# Substitutions in a minibinder against 4-hydroxybenzoyl-CoA thioesterase

The target was 4-hydroxybenzoyl-CoA thioesterase from Hyphomicrobiales.

Target sequence: MSVQPLTTYVGVAHPWMCDTMGHMNVRHYAAIFDDASFQLLGHIVGPEAQSETGRGWADVRSEVEYKHETEAGALITIRSRVIKLGRSSVTFEQIMSGTLDGIVHAVNRTTTVRFDLEARAAIALEPDARARAEALLSSNEPARADQSA

Starting binder sequence: SKYDVKLGVVKAGDLRAVQVYRADAPPGANPNFFITRDGDKYKVVDPVFAEIHAFDTFDDALRMAAEALR

Co-folded model of the target and the binder:
């Protein structure tokens, strides 16, 4: 896979998100990863499918690793990629890092299933959604220093 | 010479910055750039590419950010 991860969140750790030690609380990591997942999945389904009210996603598994404290005032960025793609499912990885120093703060991995809300059943990814998810699929993590304009 | 962007002011810990958004950004959108002050310079932070560009004035920094969003 030669594509870059998608930037799916850019923000600031505000003091009200932080405990008395000045570190962002885990509930805000969860909220921020949720926001980033909506941006990623919205990108995958595209503007036409995103306006449809009868389809959604059903999360089936999520894992979060907390690797570094996030201090109040930190600029943070989440980059997302697809790490596995099934007929109806997407497994994605989201890495939250300090925007300026690249230090990894937390990693989320989630498996979600394309879902028909009326039928309450999994459905195959739409062809365009599958193509966009495939464009984000990564088979390794090579350096990007050799990318040219 | 007009800047068709949305701006937000951020104070968080020691951070003092202006967030720059596309003019059509919906509520909750990611900021496209941050503008911070460092000494006598204004720095435009591009979070997507992890790049910093320095300018002598806030107007020049904002102009760069706005042109990038056209």
């Amino acid at each position: 896979m030669s594509v870059q991860p998608l930037t799916t969140y850019v923000g600031v750790a505000h003091p009200w998100m932080c405990d008395t030690m000045g570190h962002m609380n885990v509930r805000h990591y969860a909220a921020i990863f949720d926001d980033a997942s909506f941006q990623l999945l919205g990108h995958i389904v595209g503007p036409e499918a995103q306006s449809e009210t009868g389809r959604g996603w059903a999360d089936v598994r999520s894992e979060v690793e907390y690797k570094h404290e996030t201090e109040a005032g930190a600029l943070i960025t989440i980059r997302s990629r697809v790490i596995k793609l099934g007929r109806s499912s997407v497994t994605f990885e989201q890495i939250m890092s300090g925007t300026l120093d690249g230090i990894v703060h937390a990693v989320n991995r989630t498996t979600t299933v394309r879902f028909d809300l009326e039928a309450r059943a999994a459905i195959a990814l739409e062809p365009d959604a599958r193509a966009r998810a495939e464009a984000l699929l990564s088979s390794n993590e090579p350096a990007r220093a050799d990318q040219s304009a | 010479s007009k800047y068709d962007v949305k701006l937000g002011v951020v104070k968080a810990g020691d951070l003092r910055a202006v967030q720059v958004y596309r003019a059509d950004a919906p509520p909750g959108a990611n900021p496209n750039f941050f503008i911070t002050r460092d000494g006598d310079k204004y720095k435009v932070v591009d979070p997507v590419f992890a790049e910093i560009h320095a300018f002598d004035t806030f107007d020049d920094a904002l102009r760069m950010a706005a042109e990038a969003l056209r």

All structures and outcomes below were predicted computationally, and none was tested by experiment.

## The binder loops and strand 2

The first variant combined two binder loop substitutions, Asn30 to Asp and Pro31 to Ser, and gave a large predicted loss against the starting design. Asn30 had contacted target Tyr9 and Val10 and hydrogen bonded to Gln39 and the Val10 backbone, while Pro31 lay against the same valine. The variant could not be placed reliably on the target, and the loss could not be assigned to either substitution alone.

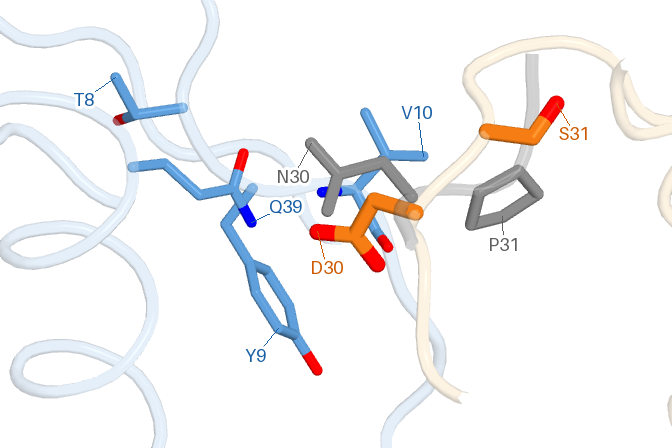
Asn30 to Asp and Pro31 to Ser, overlaid on the earlier pose, with old side chains gray, new ones orange and target Thr8, Tyr9, Val10 and Gln39 blue. Each close-up shows one of several predicted models, with close polar atoms joined by dashes; the text goes by what most predictions agree on, which may be fewer bonds.

Ala17 to Val, in binder strand 2, strengthened the modelled interaction and became the running best. Alanine had made no consistent contact, whereas valine reached target Val12 and Leu75, probably covering this hydrophobic patch better. The binder also shifted: its Leu15 left those two residues, while its Val10 met target His14 and its Ala12 met target Ala72.

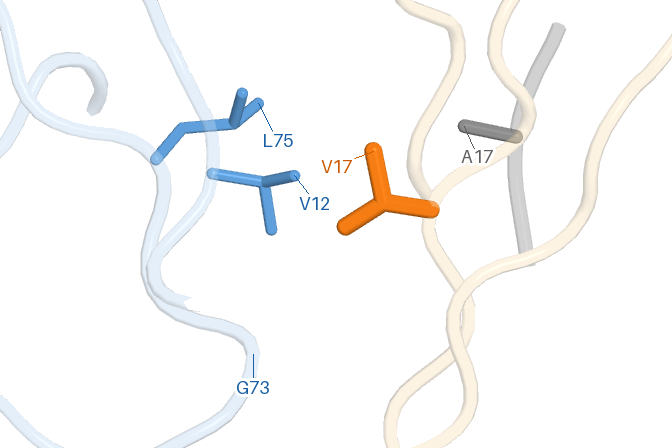
Ala17 to Val, with target Val12, Gly73 and Leu75.

Pro47 to Ala, in a binder loop, produced a large predicted gain and was carried forward. Proline had rested on target Val10, which alanine only grazed. Nearby, binder Phe49 gained a backbone hydrogen bond to target Arg79, and binder Ala50 moved from target Thr7 to Thr77. A small, less constrained residue may have let the loop settle more favorably.

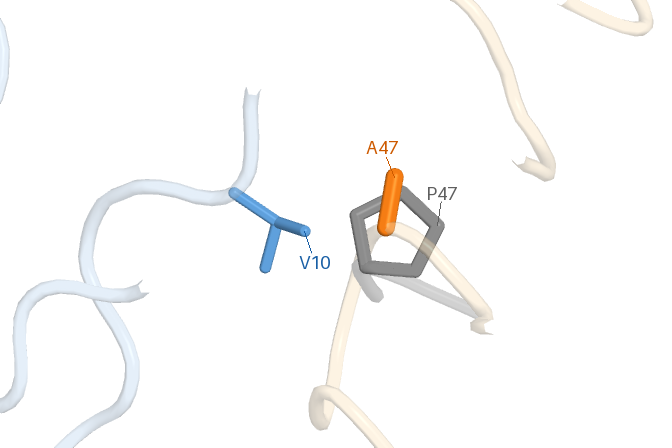
Pro47 to Ala, beside target Val10.

## The binder strands and C-terminus

With Ala50 to Asp in binder strand 5, the modelled interaction became weaker, so alanine stayed. Aspartate traded the contact with target Thr77 for a hydrogen bond to Thr7 and a salt bridge with Arg79. However, binder Phe49 lost its backbone bond to that arginine, and binder Ile52 left target Leu100. The new polar contacts apparently did not repay these losses and the cost of stripping water from a carboxylate.

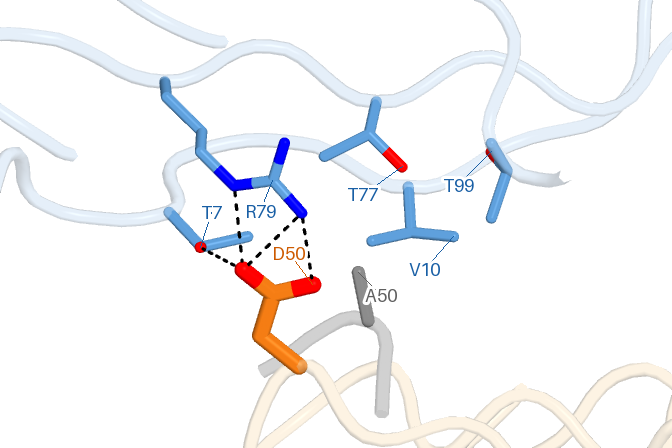
Ala50 to Asp, with target Thr7, Val10, Thr77, Arg79 and Thr99.

Gln19 to Tyr in binder strand 2, paired with Ala29 to Ser in a loop, brought a predicted loss and was dropped. Glutamine had only brushed target Val12 and His14; tyrosine packed against both and hydrogen bonded to the histidine. Binder Val10 lost its contact with target Val12, possibly through crowding by the ring. Position 29 made no lasting contact in either form, but its effect was not separated.

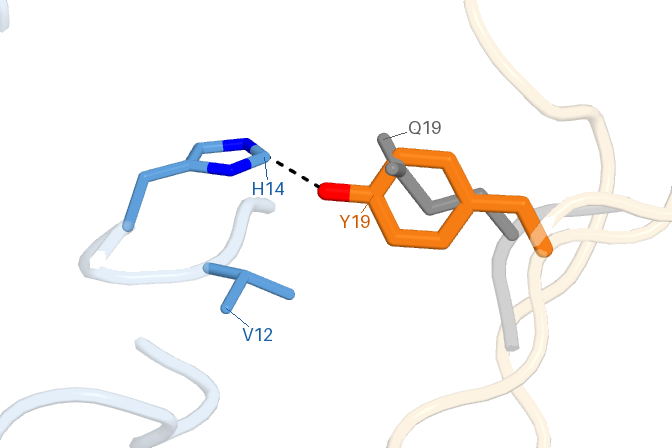
Gln19 to Tyr, near target Val12 and His14.

Leu15 to Arg in binder strand 2 and Ala50 to Gly in strand 5 together left the prediction about level, and the running best stood. Arginine kept leucine's contact with target Gly73, reached Ala74 and formed a salt bridge with Glu71. Glycine gave up alanine's packing against target Thr77 and made only glancing contacts. The effects may have cancelled, or both may have been small.

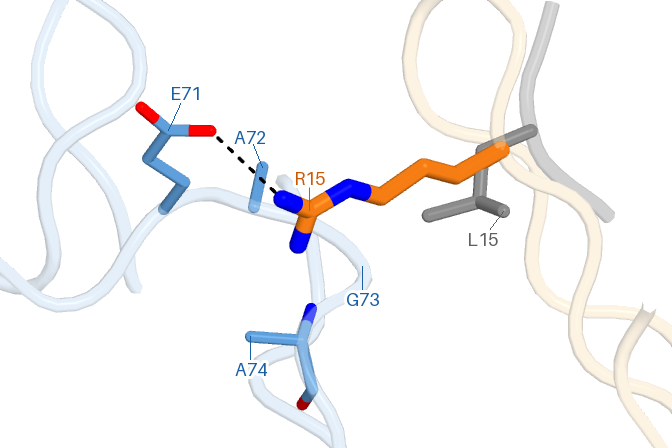
Leu15 to Arg, with target Glu71, Ala72, Gly73 and Ala74.

Arg70 to Gln, at the binder's C-terminus, made no appreciable difference to the modelled interaction and was not kept. Neither side chain engaged the target consistently, which probably explains why the charge was dispensable.

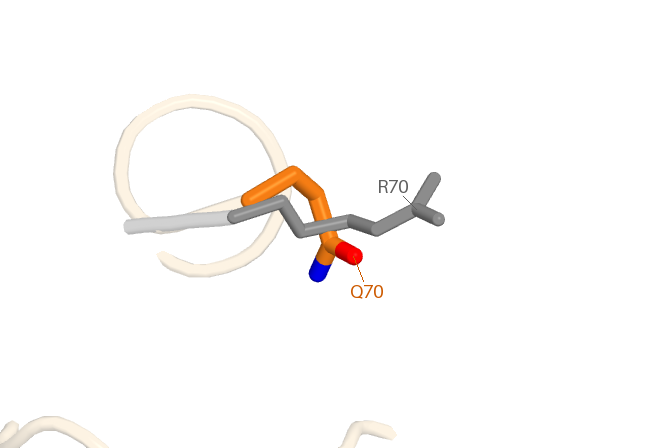
Arg70 to Gln, with no target residue close enough to draw.

Lys43 to His and Val45 to Thr, both in binder strand 4, weakened the modelled interaction greatly and were discarded. Histidine lost lysine's contact with target Leu100, and position 45 moved from target Thr99 to Leu75 as the binder shifted. Binder Asp38 also left Leu100, and the backbone bond from binder Phe49 to target Arg79 disappeared. This patch may prefer the aliphatic surfaces of lysine and valine, although neither substitution was examined alone.

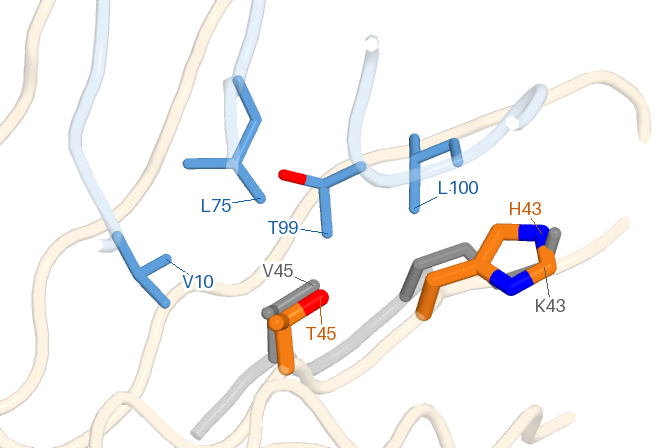
Lys43 to His and Val45 to Thr, with target Val10, Leu75, Thr99 and Leu100.

Leu15 to Arg, this time with Phe49 to Thr in a binder loop, yielded a predicted gain, and both entered the running best. Arginine again kept the contact with target Gly73 and paired with the acidic Glu71. The backbone hydrogen bond at binder position 49 switched from target Arg79 to Thr7. Since the earlier Arg15 variant had been neutral, Thr49 may have contributed, but neither pairing isolated one substitution.

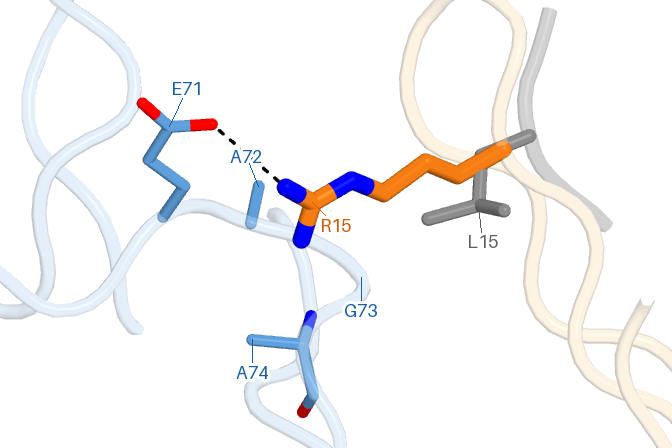
Leu15 to Arg, alongside target Glu71 through Ala74.

## The binder helix and strands 1 and 3

After Arg63 to Ala in the binder helix, the modelled interaction was essentially unchanged, and arginine was retained. Neither residue had a stable target contact, so shortening the side chain removed nothing evident from the interface.

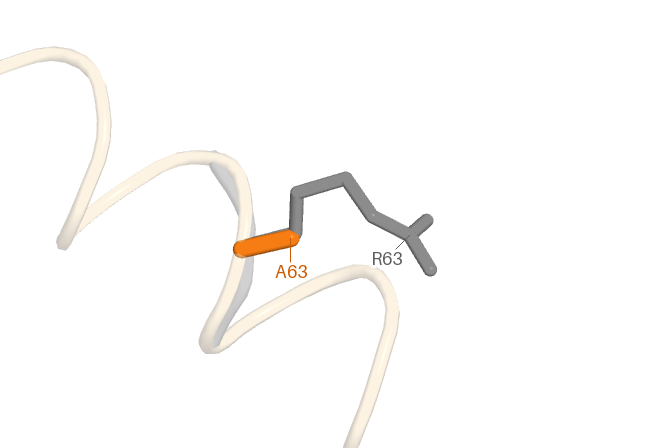
Arg63 to Ala, with no target residue near enough to show.

Lys11 to Asp, in binder strand 1, gave neither a predicted gain nor a loss and was set aside. Both residues only skimmed target Pro15, suggesting that this peripheral position was insensitive to charge reversal.

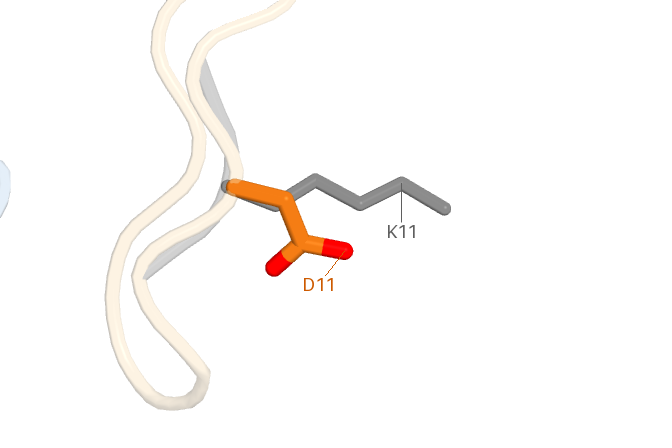
Lys11 to Asp, with no target residue within drawing range.

Phe34 to Trp, in binder strand 3, led to a predicted loss, and phenylalanine remained. Its ring had covered target Val10, Gly11 and Leu75. Tryptophan kept the latter two but exchanged Val10 for Val12. Glycine leaves room for a ring to lie close to a strand, and the larger indole probably fitted that space less well.

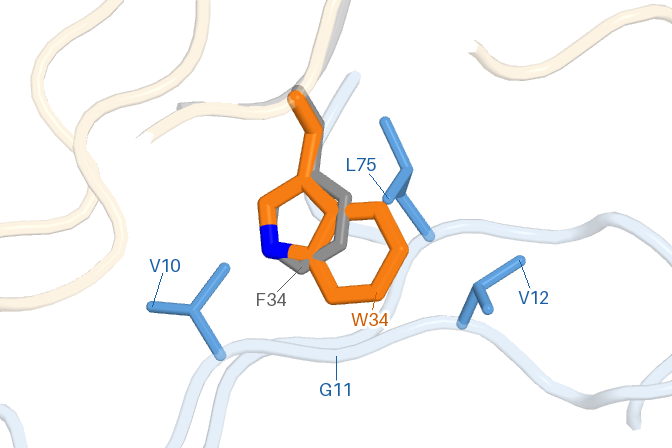
Phe34 to Trp, with target Val10, Gly11, Val12 and Leu75.

At the same binder position, Phe34 to Gly made the modelled interaction much weaker and was also rejected. Removing the side chain took away the surface that had met target Val10, Gly11 and Leu75, and no dependable binding arrangement emerged. Glycine may also have destabilized the binder strand. Together, the two variants suggested a site well matched to a phenyl ring.

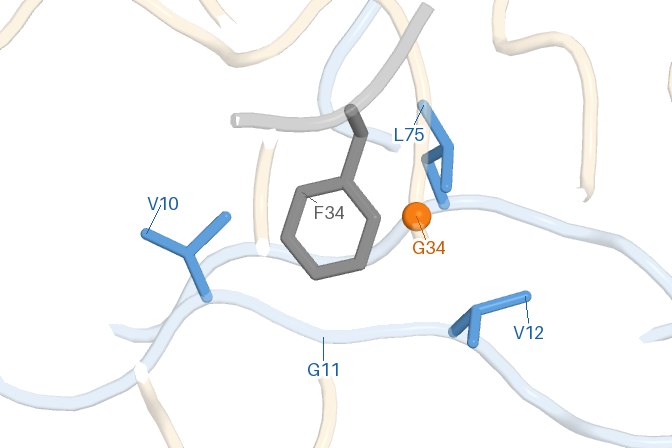
Phe34 to Gly, with target Val10, Gly11, Val12 and Leu75.

Lys11 to Glu, back in binder strand 1, had little effect on the prediction and was not adopted. Like lysine and aspartate, glutamate made only marginal contact with target Pro15. Binder Arg15 gained packing against target Glu71, without evident benefit.

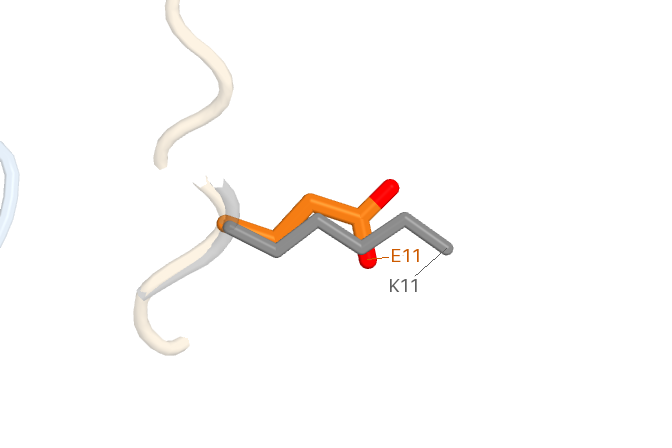
Lys11 to Glu, with no target residue close enough to appear.

Asp38 to Asn, in binder strand 3, left the modelled interaction about as strong as before, so the running best was unchanged. Both similarly shaped side chains lay against target Leu100, a contact that apparently did not need the negative charge.

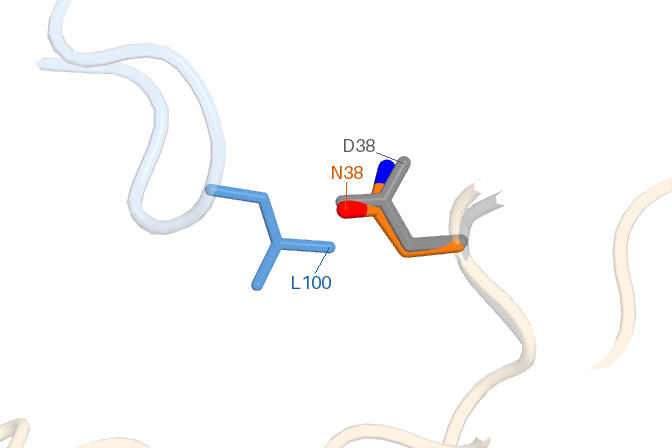
Asp38 to Asn, next to target Leu100.

Val10 to Tyr, in binder strand 1, caused a large predicted loss and was not carried forward. Tyrosine retained valine's contacts with target Val12 and His14, added Pro15 and Gly73, and hydrogen bonded to the backbones of Ala13 and Gly73. These contacts did not explain the result. Strain from the bulky ring, or loss of a strand-favoring branched residue, was a possible cause.

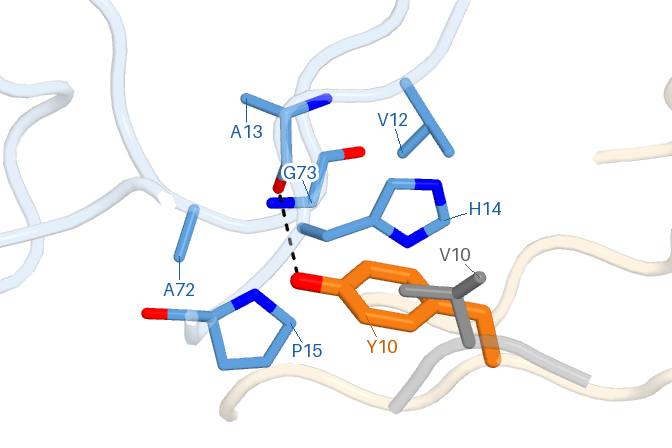
Binder Val10 to Tyr, with target Val12, Ala13, His14, Pro15, Ala72 and Gly73.

## Binder strand 2 and the loop after strand 4

Arg15 to Lys, in binder strand 2, was about neutral in the prediction, and arginine stayed. Lysine preserved the contact with target Gly73 but not the salt bridge with Glu71. That particular bridge therefore seemed to add little, at least while the position remained positively charged.

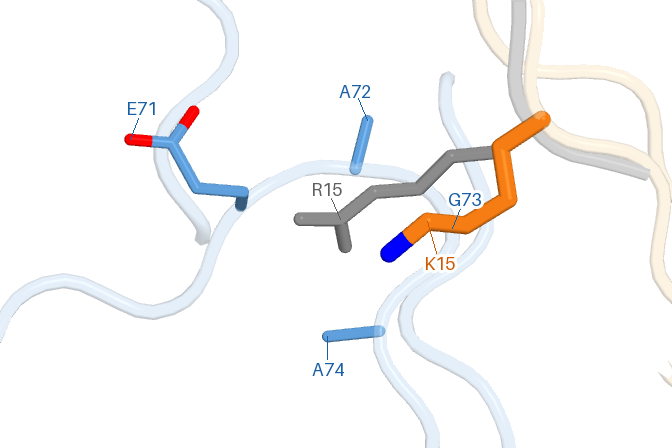
Arg15 to Lys, with target Glu71, Ala72, Gly73 and Ala74.

With Gln19 to Thr on the same strand, the modelled interaction held steady, and glutamine was kept. Threonine lost the faint contacts with target Val12 and His14, implying that they had contributed little.

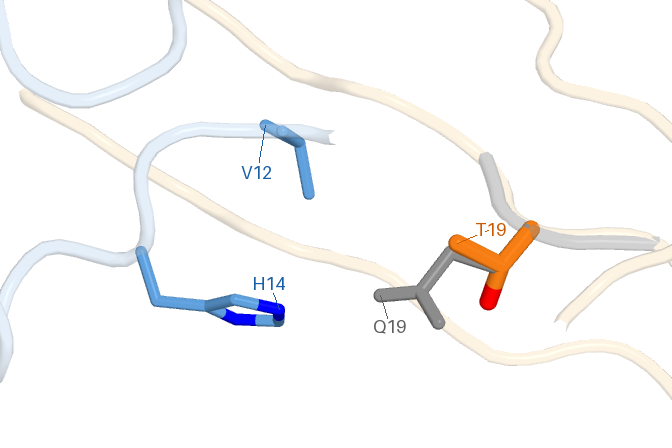
Gln19 to Thr, near target Val12 and His14.

Ala47 to Phe, in the binder loop, resulted in a predicted loss, leaving alanine in place. Both residues merely grazed target Val10, so the contacts offered no explanation. Alanine had now outperformed both proline and phenylalanine, consistent with a preference for a small side chain.

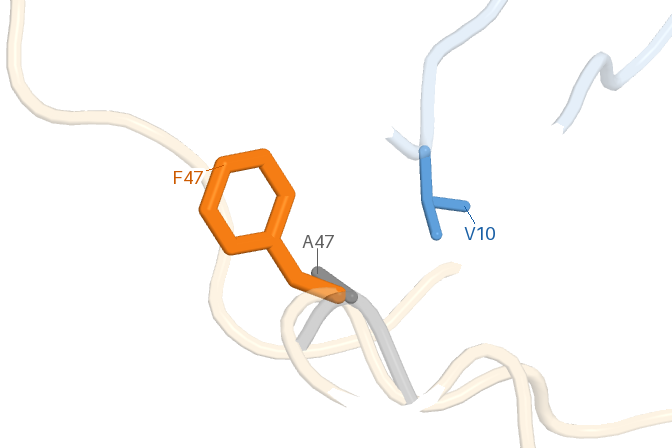
Ala47 to Phe, beside target Val10.

## The whole interface

The best design overall carried Leu15 to Arg, Ala17 to Val, Pro47 to Ala and Phe49 to Thr. It showed a large predicted gain over the starting design, and its interface was modelled with confidence.

Final binder sequence: SKYDVKLGVVKAGDRRVVQVYRADAPPGANPNFFITRDGDKYKVVDAVTAEIHAFDTFDDALRMAAEALR

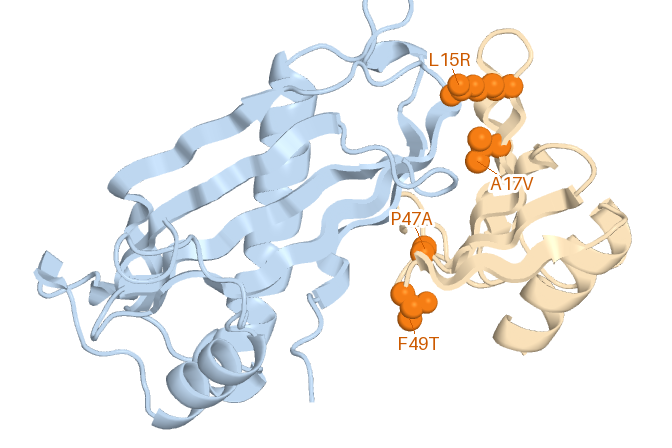
The final complex, with the target pale blue, the binder pale orange and side chains that differ from the start as orange spheres.

The predictions favored a binder sheet presenting closely fitted hydrophobic side chains to target Val10, Gly11, Val12 and Leu75. Binder Phe34, Val17 and Val10 carried this patch, with a phenyl ring preferred at 34 and compact branched residues at 17 and 10. Binder Lys43, Val45 and Ile52 supplied aliphatic surface to target Thr99 and Leu100, where Asp or Asn served equally at binder position 38. Alanine was favored at binder position 47 and preferred over aspartate at 50. Binder Arg15 and Thr49 were favored as a pair, although lysine did about as well at 15. Binder positions 11, 63 and 70 tolerated the charge changes tried.

The predictions argued against larger aromatic residues at binder positions 10, 34 and 47, glycine at 34 and aspartate at 50. They also disfavored the paired substitutions tried at 30 and 31, at 43 and 45, and at 19 and 29. Additional hydrogen bonds and salt bridges did not reliably strengthen the modelled interaction, and side chain size and hydrophobic fit appeared to be the better guides.